# Shaping a minibinder against a bacterial 8-oxo-dGTP diphosphatase

The binder covers a mixed surface on a bacterial 8-oxo-dGTP diphosphatase: a largely hydrophobic helix near the N terminus, neighbouring strands bearing aromatic and basic side chains, and a loop that offers hydrogen bonds.

Target sequence: MRRAEVYRFGLTNFRVVNAFLENAEGKLWIPRRTAEKKLIPLGLDTSMGGHVKSGETYEEAFARELQEELGLELMNVNWNEIGYLSPHMDGVTAFMKVYRIEMDSTPPYNRHDFIEAFWLTPKEIRKKLNEGDCGKDDLSRLLDRFYGD

Starting binder, 94 residues: SYFLSPEQQEMFEALKQVVFDALLADPEFRRRHEEEIEEGGEAAMIRILFSKAEYRERARRVLKEKLQEVDGGLTAEEAQLMAVEIVAMIDDLR

Helix 1 of the binder lies against the target helix carrying Tyr7, Gly10, Leu11 and Phe14. Binder helix 5 meets the target's Tyr84, Phe95 and Lys97, along with its loop from Ser86 to Met89. Every structure here is a model, and every binding outcome is a prediction drawn from the modelled interface, not a measurement. Each variant is made from, and compared with, the best design so far, called the parent sequence.

## 1. E85D

Binder Glu85, in helix 5, hydrogen bonds to target Ser86 and the backbone of His88 and Met89, and rests against Phe95. With E85D on the binder, predicted affinity rises greatly, and this variant becomes the parent sequence.

Aspartate keeps the same partners. Elsewhere, the backbone of binder Glu78 gains a hydrogen bond to target Tyr84, while binder Met82 leaves target Leu11. The shorter acid may let helix 5 settle closer while still satisfying the loop.

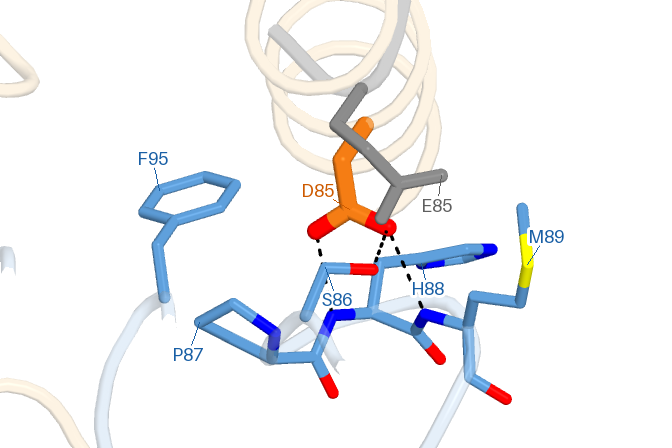
E85D, with the old side chain in gray, the new one in orange, and target Ser86, Pro87, His88, Met89 and Phe95 in blue. Dashes in these pictures mark polar contacts in a single prediction; the text goes by what most predictions agree on, which may be fewer bonds.

## 2. D85Y

Tyrosine replaces binder Asp85, which hydrogen bonds to the target loop at Ser86, His88 and Met89. Following D85Y, the binder is expected to bind far less tightly, so Asp85 stays.

The variant cannot be placed reliably on the target, leaving its contacts unknown. A large neutral ring probably cannot stand in for a compact carboxylate.

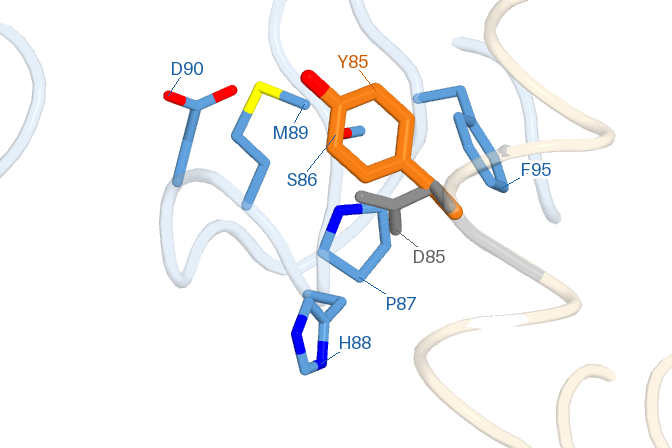
D85Y laid onto the parent's pose, near target Ser86, His88, Met89 and Phe95.

## 3. L81Q

Binder Leu81, in helix 5, leans on target Tyr84. Predicted binding after L81Q is much weaker, and the mutation is dropped.

Glutamine still meets Tyr84, which gains a hydrogen bond from binder Asp85 but loses the one to the Glu78 backbone. Binder Leu4 and Leu15 also part from target Phe14 and Tyr7, respectively. Burying a polar amide beside an aromatic ring is a likely cost.

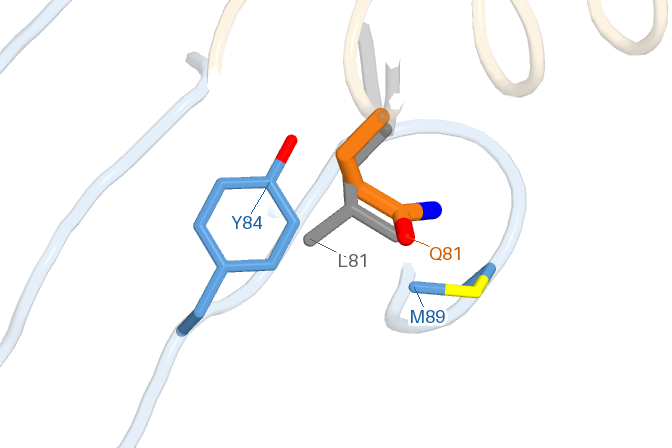
L81Q beside target Tyr84 and Met89.

## 4. M11V

Binder Met11, in helix 1, lies across target Tyr7, Gly10, Leu11 and Phe14. With M11V, modelled affinity falls relative to the parent sequence, which is retained.

Valine reaches only Gly10 and Phe14, and binder Leu4 loses its own contact with Phe14. A short, β-branched side chain seems to underfill this site, and it is also less at home in a helix.

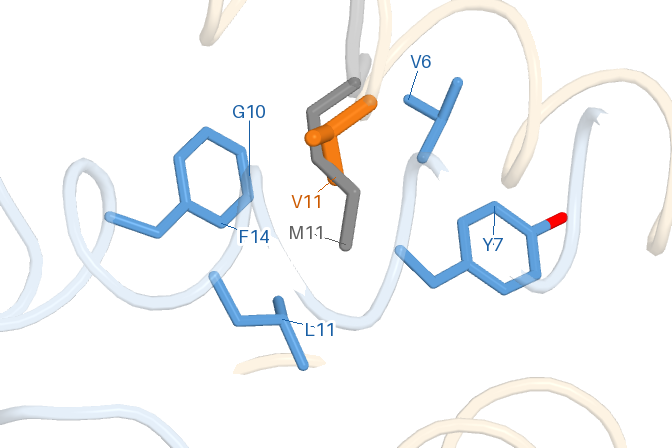
M11V facing target Tyr7, Gly10, Leu11 and Phe14.

## 5. Y2L

Tyr2, in the binder's N-terminal loop, rests on target Pro87 and His88. Following Y2L, the binder is predicted to hold the target less tightly, so tyrosine remains.

Leucine finds no lasting partner, and the binder's Met89 loses touch with target Pro87. Flat rings often sit well against proline and histidine, which may be part of what leucine lacks.

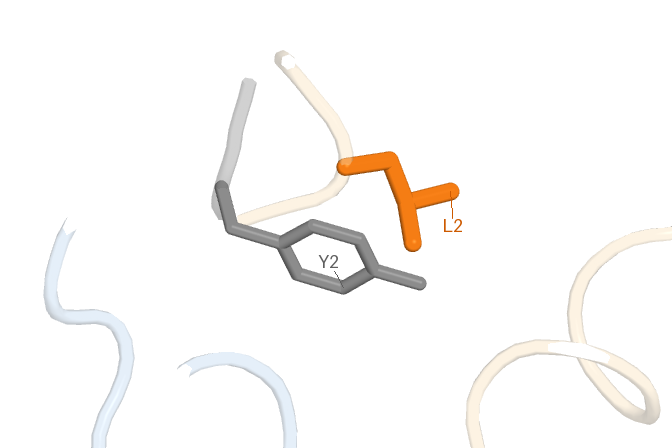
Y2L with the old binder laid onto the new pose, and no target residue near enough to draw.

## 6. L74Y

Binder Leu74, in the loop before helix 5, lies along target Arg15. Computed binding after L74Y is much weaker, and the parent sequence stands.

Tyrosine adds a hydrogen bond to Arg15 and reaches target Leu11. However, binder Asp71 loses that same leucine, binder Leu15 loses target Tyr7, and binder Leu4 moves from target Phe14 to Pro87. The bulky ring may shift the interface at a cost that its new contacts cannot repay.

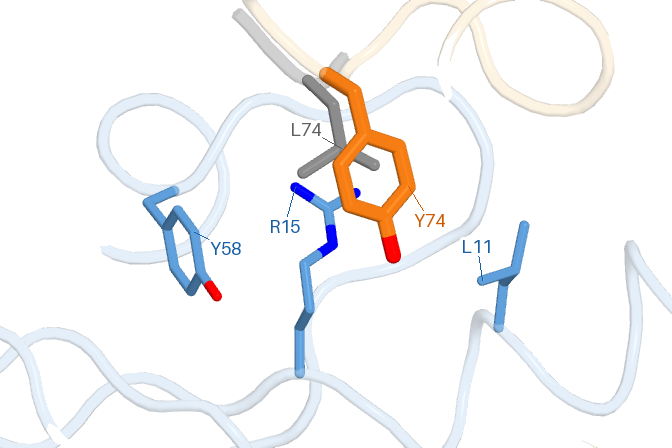
L74Y among target Leu11, Arg15 and Tyr58.

## 7. L81F

Phenylalanine replaces binder Leu81, whose partner is target Tyr84. With L81F on the binder, predicted affinity increases, and the mutation joins E85D in the parent sequence.

The ring keeps Tyr84 and extends to target Leu85, Ser86, Met89 and Phe95. A nonpolar side chain probably suits this largely hydrophobic patch, although the wider contact is not necessarily the cause of the gain.

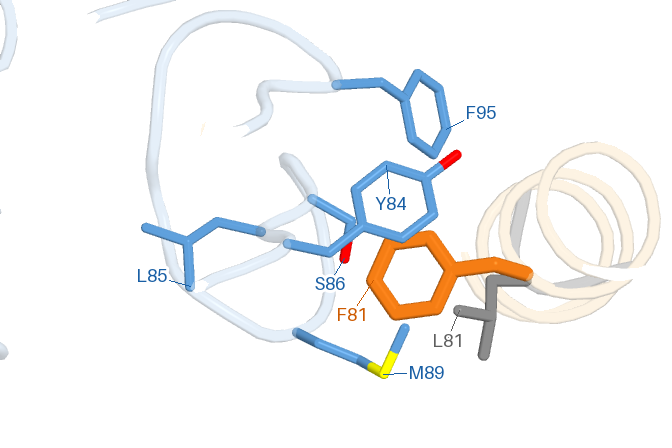
L81F against target Tyr84, Leu85, Ser86, Met89 and Phe95.

## 8. Y2F

This mutation removes the hydroxyl from binder Tyr2, which sits on target Pro87 and His88. Following Y2F, the binder is expected to bind less tightly, and Tyr2 is kept.

Phenylalanine holds Pro87 but trades His88 for target Val92 and Thr93. A ring alone is apparently not enough. The hydroxyl may favor the orientation toward His88, though no hydrogen bond from it to the target is seen.

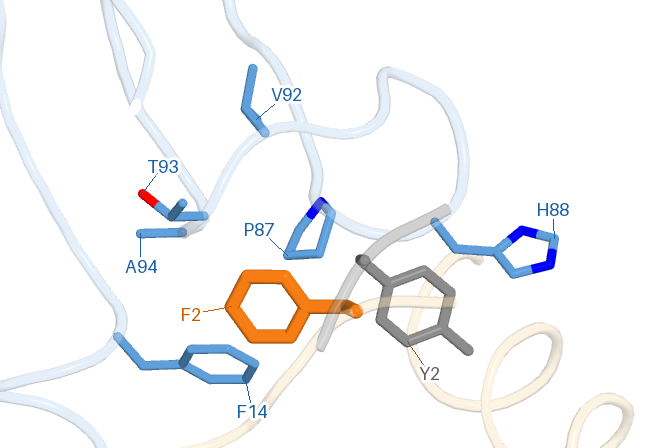
Y2F near target Pro87, His88, Val92 and Thr93.

## 9. L74I

Binder Leu74, next to target Arg15, becomes its isomer isoleucine. Modelled binding after L74I is weaker, so leucine stays.

Isoleucine touches target Leu11 as well as Arg15, but the backbone of binder Glu78 loses its hydrogen bond to target Tyr84. Branching nearer the main chain may disturb the approach to helix 5. As with tyrosine, reaching Leu11 from here brings no net benefit.

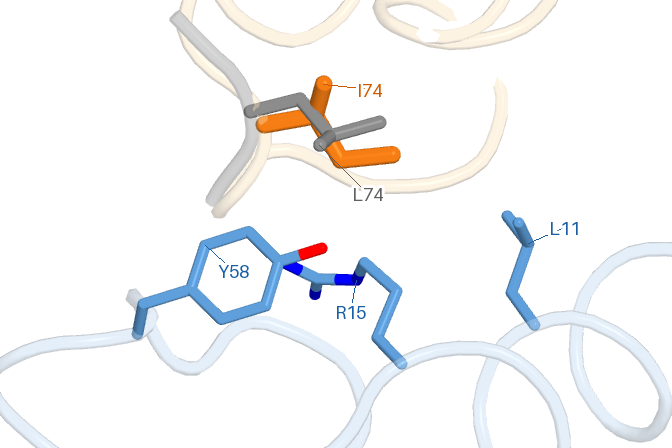
L74I among target Leu11, Arg15 and Tyr58.

## 10. Q8E

Binder Gln8, in helix 1, hydrogen bonds to the backbone of target Asn13 and Thr93 and lies against Asn13 and Phe14. With Q8E, predicted affinity drops below that of the parent sequence, which is unchanged.

Glutamate preserves the packing but loses the hydrogen bonds. An amide can donate to backbone carbonyls and a carboxylate cannot, which probably explains the loss.

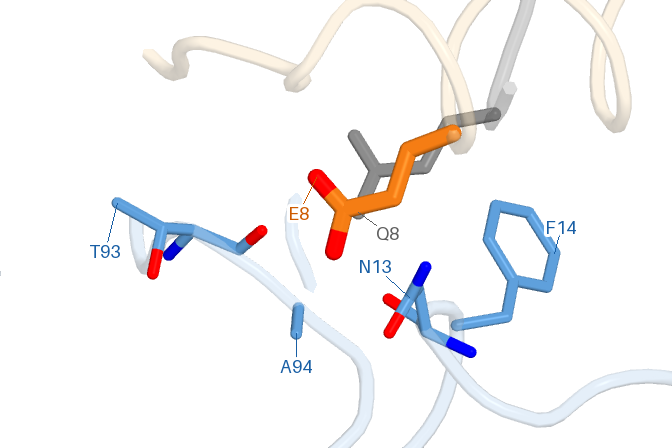
Q8E beside target Asn13, Phe14, Thr93 and Ala94.

## 11. D85V

Valine replaces binder Asp85, which bonds to target Ser86 and the backbone of His88 and Met89. Following D85V, the binder is predicted to bind far less tightly, and aspartate is retained.

No dependable model of the complex emerges. Valine is close to aspartate in size, so this result and D85Y together suggest that the loop needs a suitable polar partner as well as a fit.

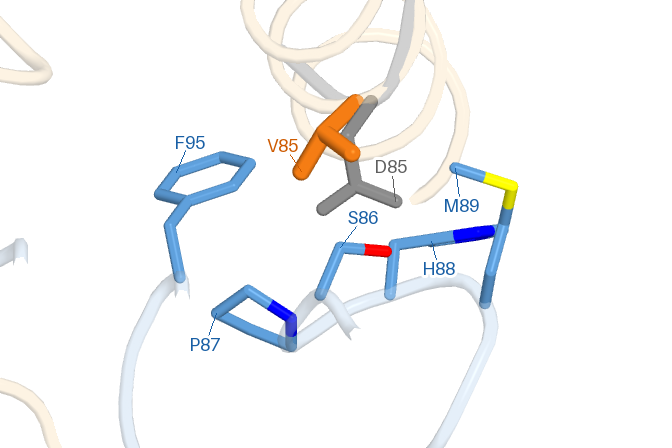
D85V laid onto the parent's pose, near target Ser86, His88, Met89 and Phe95.

## 12. L67K

Binder Leu67, in helix 4, only grazes target Leu11. Computed binding after L67K is weaker, and the mutation is set aside.

Lysine lies against that leucine and hydrogen bonds to its backbone. Contacts along binder helix 1 rearrange: Met11 gains target Asn13, while Glu7 and Gln8 lose it, including the bond from Gln8 to its backbone. The new hydrogen bond may come at the expense of a more useful one.

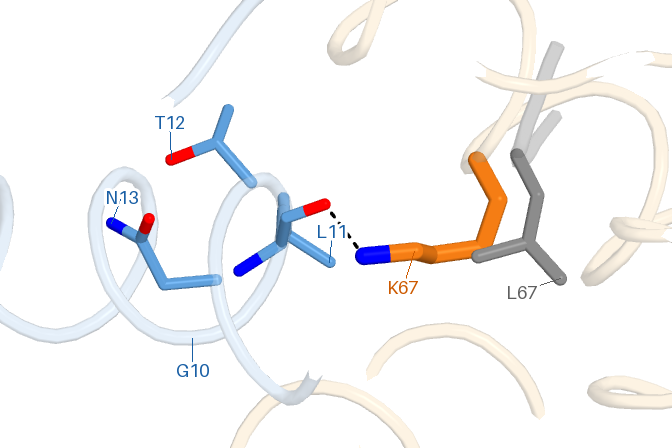
L67K near target Gly10, Leu11, Thr12 and Asn13.

## 13. E78L

Binder Glu78, in helix 5, forms a salt bridge with target Lys97, touches Tyr58 and Tyr84, and bonds to Tyr84 through its own backbone. With E78L on the binder, modelled affinity falls sharply, so Glu78 remains.

Leucine still touches the tyrosines, but the salt bridge and hydrogen bond disappear, and binder Phe81 and Asp85 lose packing against target Met89. The charge pair probably helps hold helix 5 in position.

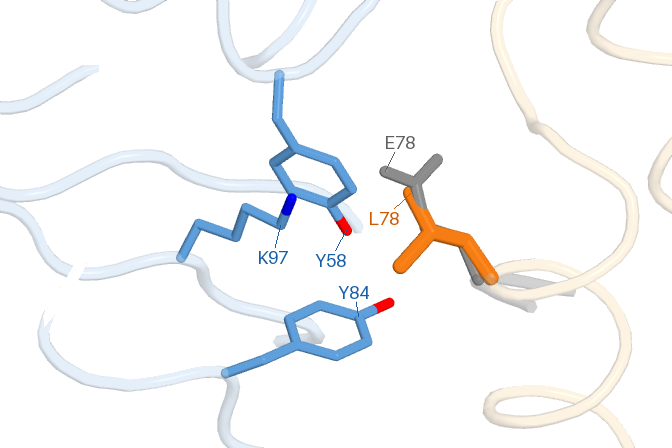
E78L facing target Tyr58, Tyr84 and Lys97.

## 14. M11L

In the current parent sequence, binder Met11 touches target Gly10, Leu11 and Phe14. Following M11L, the binder is expected to bind more tightly, and the mutation is carried forward with L81F+E85D.

Leucine keeps those partners and also reaches target Tyr7. Binder Leu67 settles against target Leu11, while some packing by binder Gln8, Asp71 and Asp85 is lost. Longer than valine and less flexible than methionine, leucine plausibly fills the site at a lower cost in ordering.

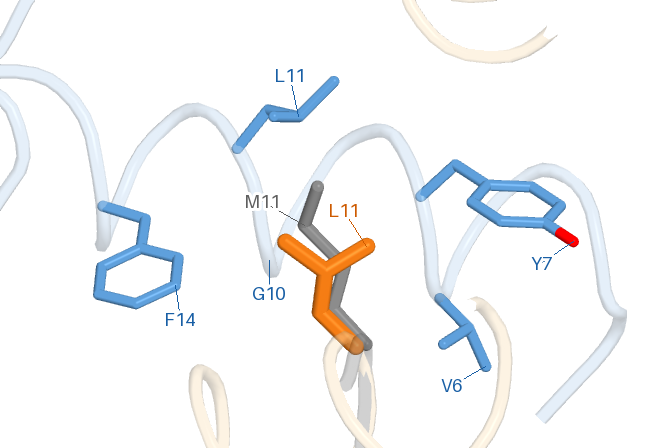
M11L facing target Tyr7, Gly10, Leu11 and Phe14.

## 15. L4V

Binder Leu4, in the N-terminal loop, rests on target Phe14. Predicted binding after L4V is weaker, and Leu4 is kept.

Valine makes no stable contact. Binder Phe3 moves onto target Phe14 and Pro87, but binder Leu15 and Leu67 lose target Tyr7 and Leu11, respectively. Valine appears too short, and the rearrangement seems to compensate incompletely.

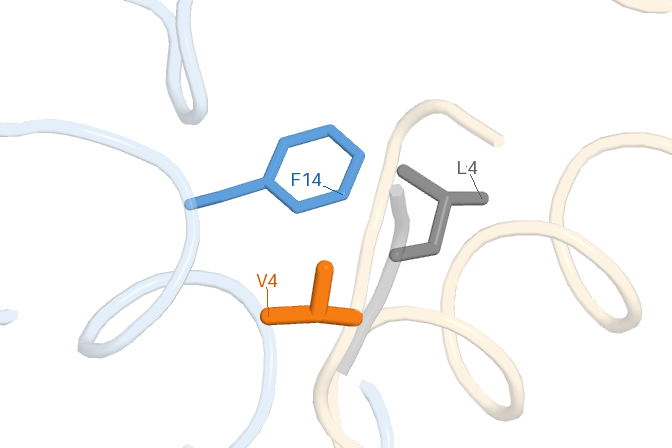
L4V beside target Phe14.

## 16. F81V

Binder Phe81 now spans target Tyr84, Leu85, Ser86 and Phe95. With F81V, predicted affinity roughly matches that of the parent sequence, which keeps phenylalanine.

Valine touches only Tyr84, and binder Asp85 loses its hydrogen bond to target Ser86, so the contacts do not explain the tie. Taken with L81Q, it suggests that nonpolar character matters more here than size.

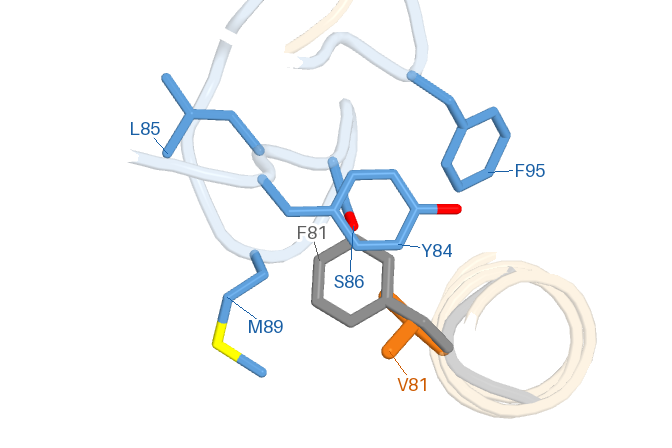
F81V near target Tyr84, Leu85, Ser86, Met89 and Phe95.

## 17. V18W

Binder Val18, in helix 1, makes only glancing contact with target Tyr7. Following V18W, the binder is expected to bind about as tightly as before, and valine stays.

Tryptophan also just brushes Tyr7, although binder Met82 gains contact with target Arg15. The position probably lies too far toward the rim for extra bulk to matter.

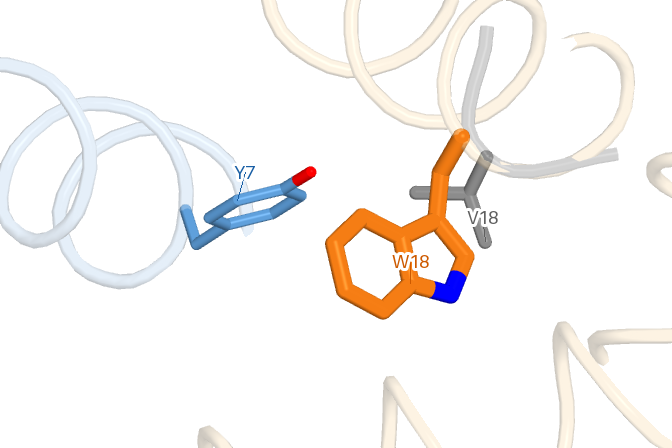
V18W beside target Tyr7.

## 18. E10Q

Binder Glu10, in helix 1, lies against target Val6. Modelled binding after E10Q is about the same, and the parent sequence is unchanged.

Glutamine scarcely reaches Val6. The glutamate has no salt bridge with the target to lose, so neither its charge nor this peripheral contact seems to contribute much.

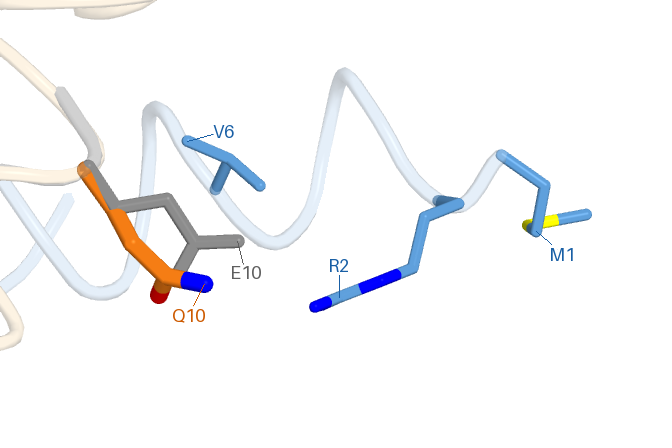
E10Q near target Met1, Arg2 and Val6.

## The resulting design

The best design carries M11L+L81F+E85D. It is predicted to bind far more strongly than the starting binder, and its interface is modelled with confidence.

Final sequence: SYFLSPEQQELFEALKQVVFDALLADPEFRRRHEEEIEEGGEAAMIRILFSKAEYRERARRVLKEKLQEVDGGLTAEEAQFMAVDIVAMIDDLR

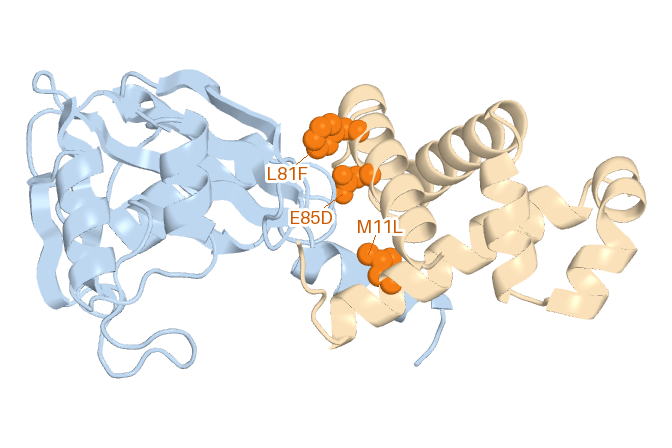
The whole final complex, with the target in pale blue, the binder in pale orange, and the side chains of M11L+L81F+E85D as orange spheres.

## What this target wants from a binder

On helix 5, the predictions favor well-placed acids: Asp85 for target Ser86 and the backbone of His88 and Met89, and Glu78 for target Lys97. Between them, binder position 81 does best with a nonpolar side chain against target Tyr84. Phenylalanine improves on leucine, though valine does about as well as phenylalanine once M11L is present.

Across the rest of the interface, the models prefer leucine at binder position 11 to cover the target helix from Tyr7 to Phe14, at position 4 to reach Phe14, and at position 74 beside target Arg15. They also favor the amide of binder Gln8 for the target backbone at Asn13 and Thr93, and binder Tyr2 against target Pro87 and His88. Binder positions 10 and 18 tolerate the mutations tried.

The predictions argue against replacing the acids at binder positions 78 and 85 with hydrophobic or aromatic residues, shortening positions 4 or 11 to valine, making position 81 polar, or adding charge at 8 or 67. They also counsel caution about extra contacts, since a local gain at position 67 or 74 can come with losses elsewhere and weaker predicted binding.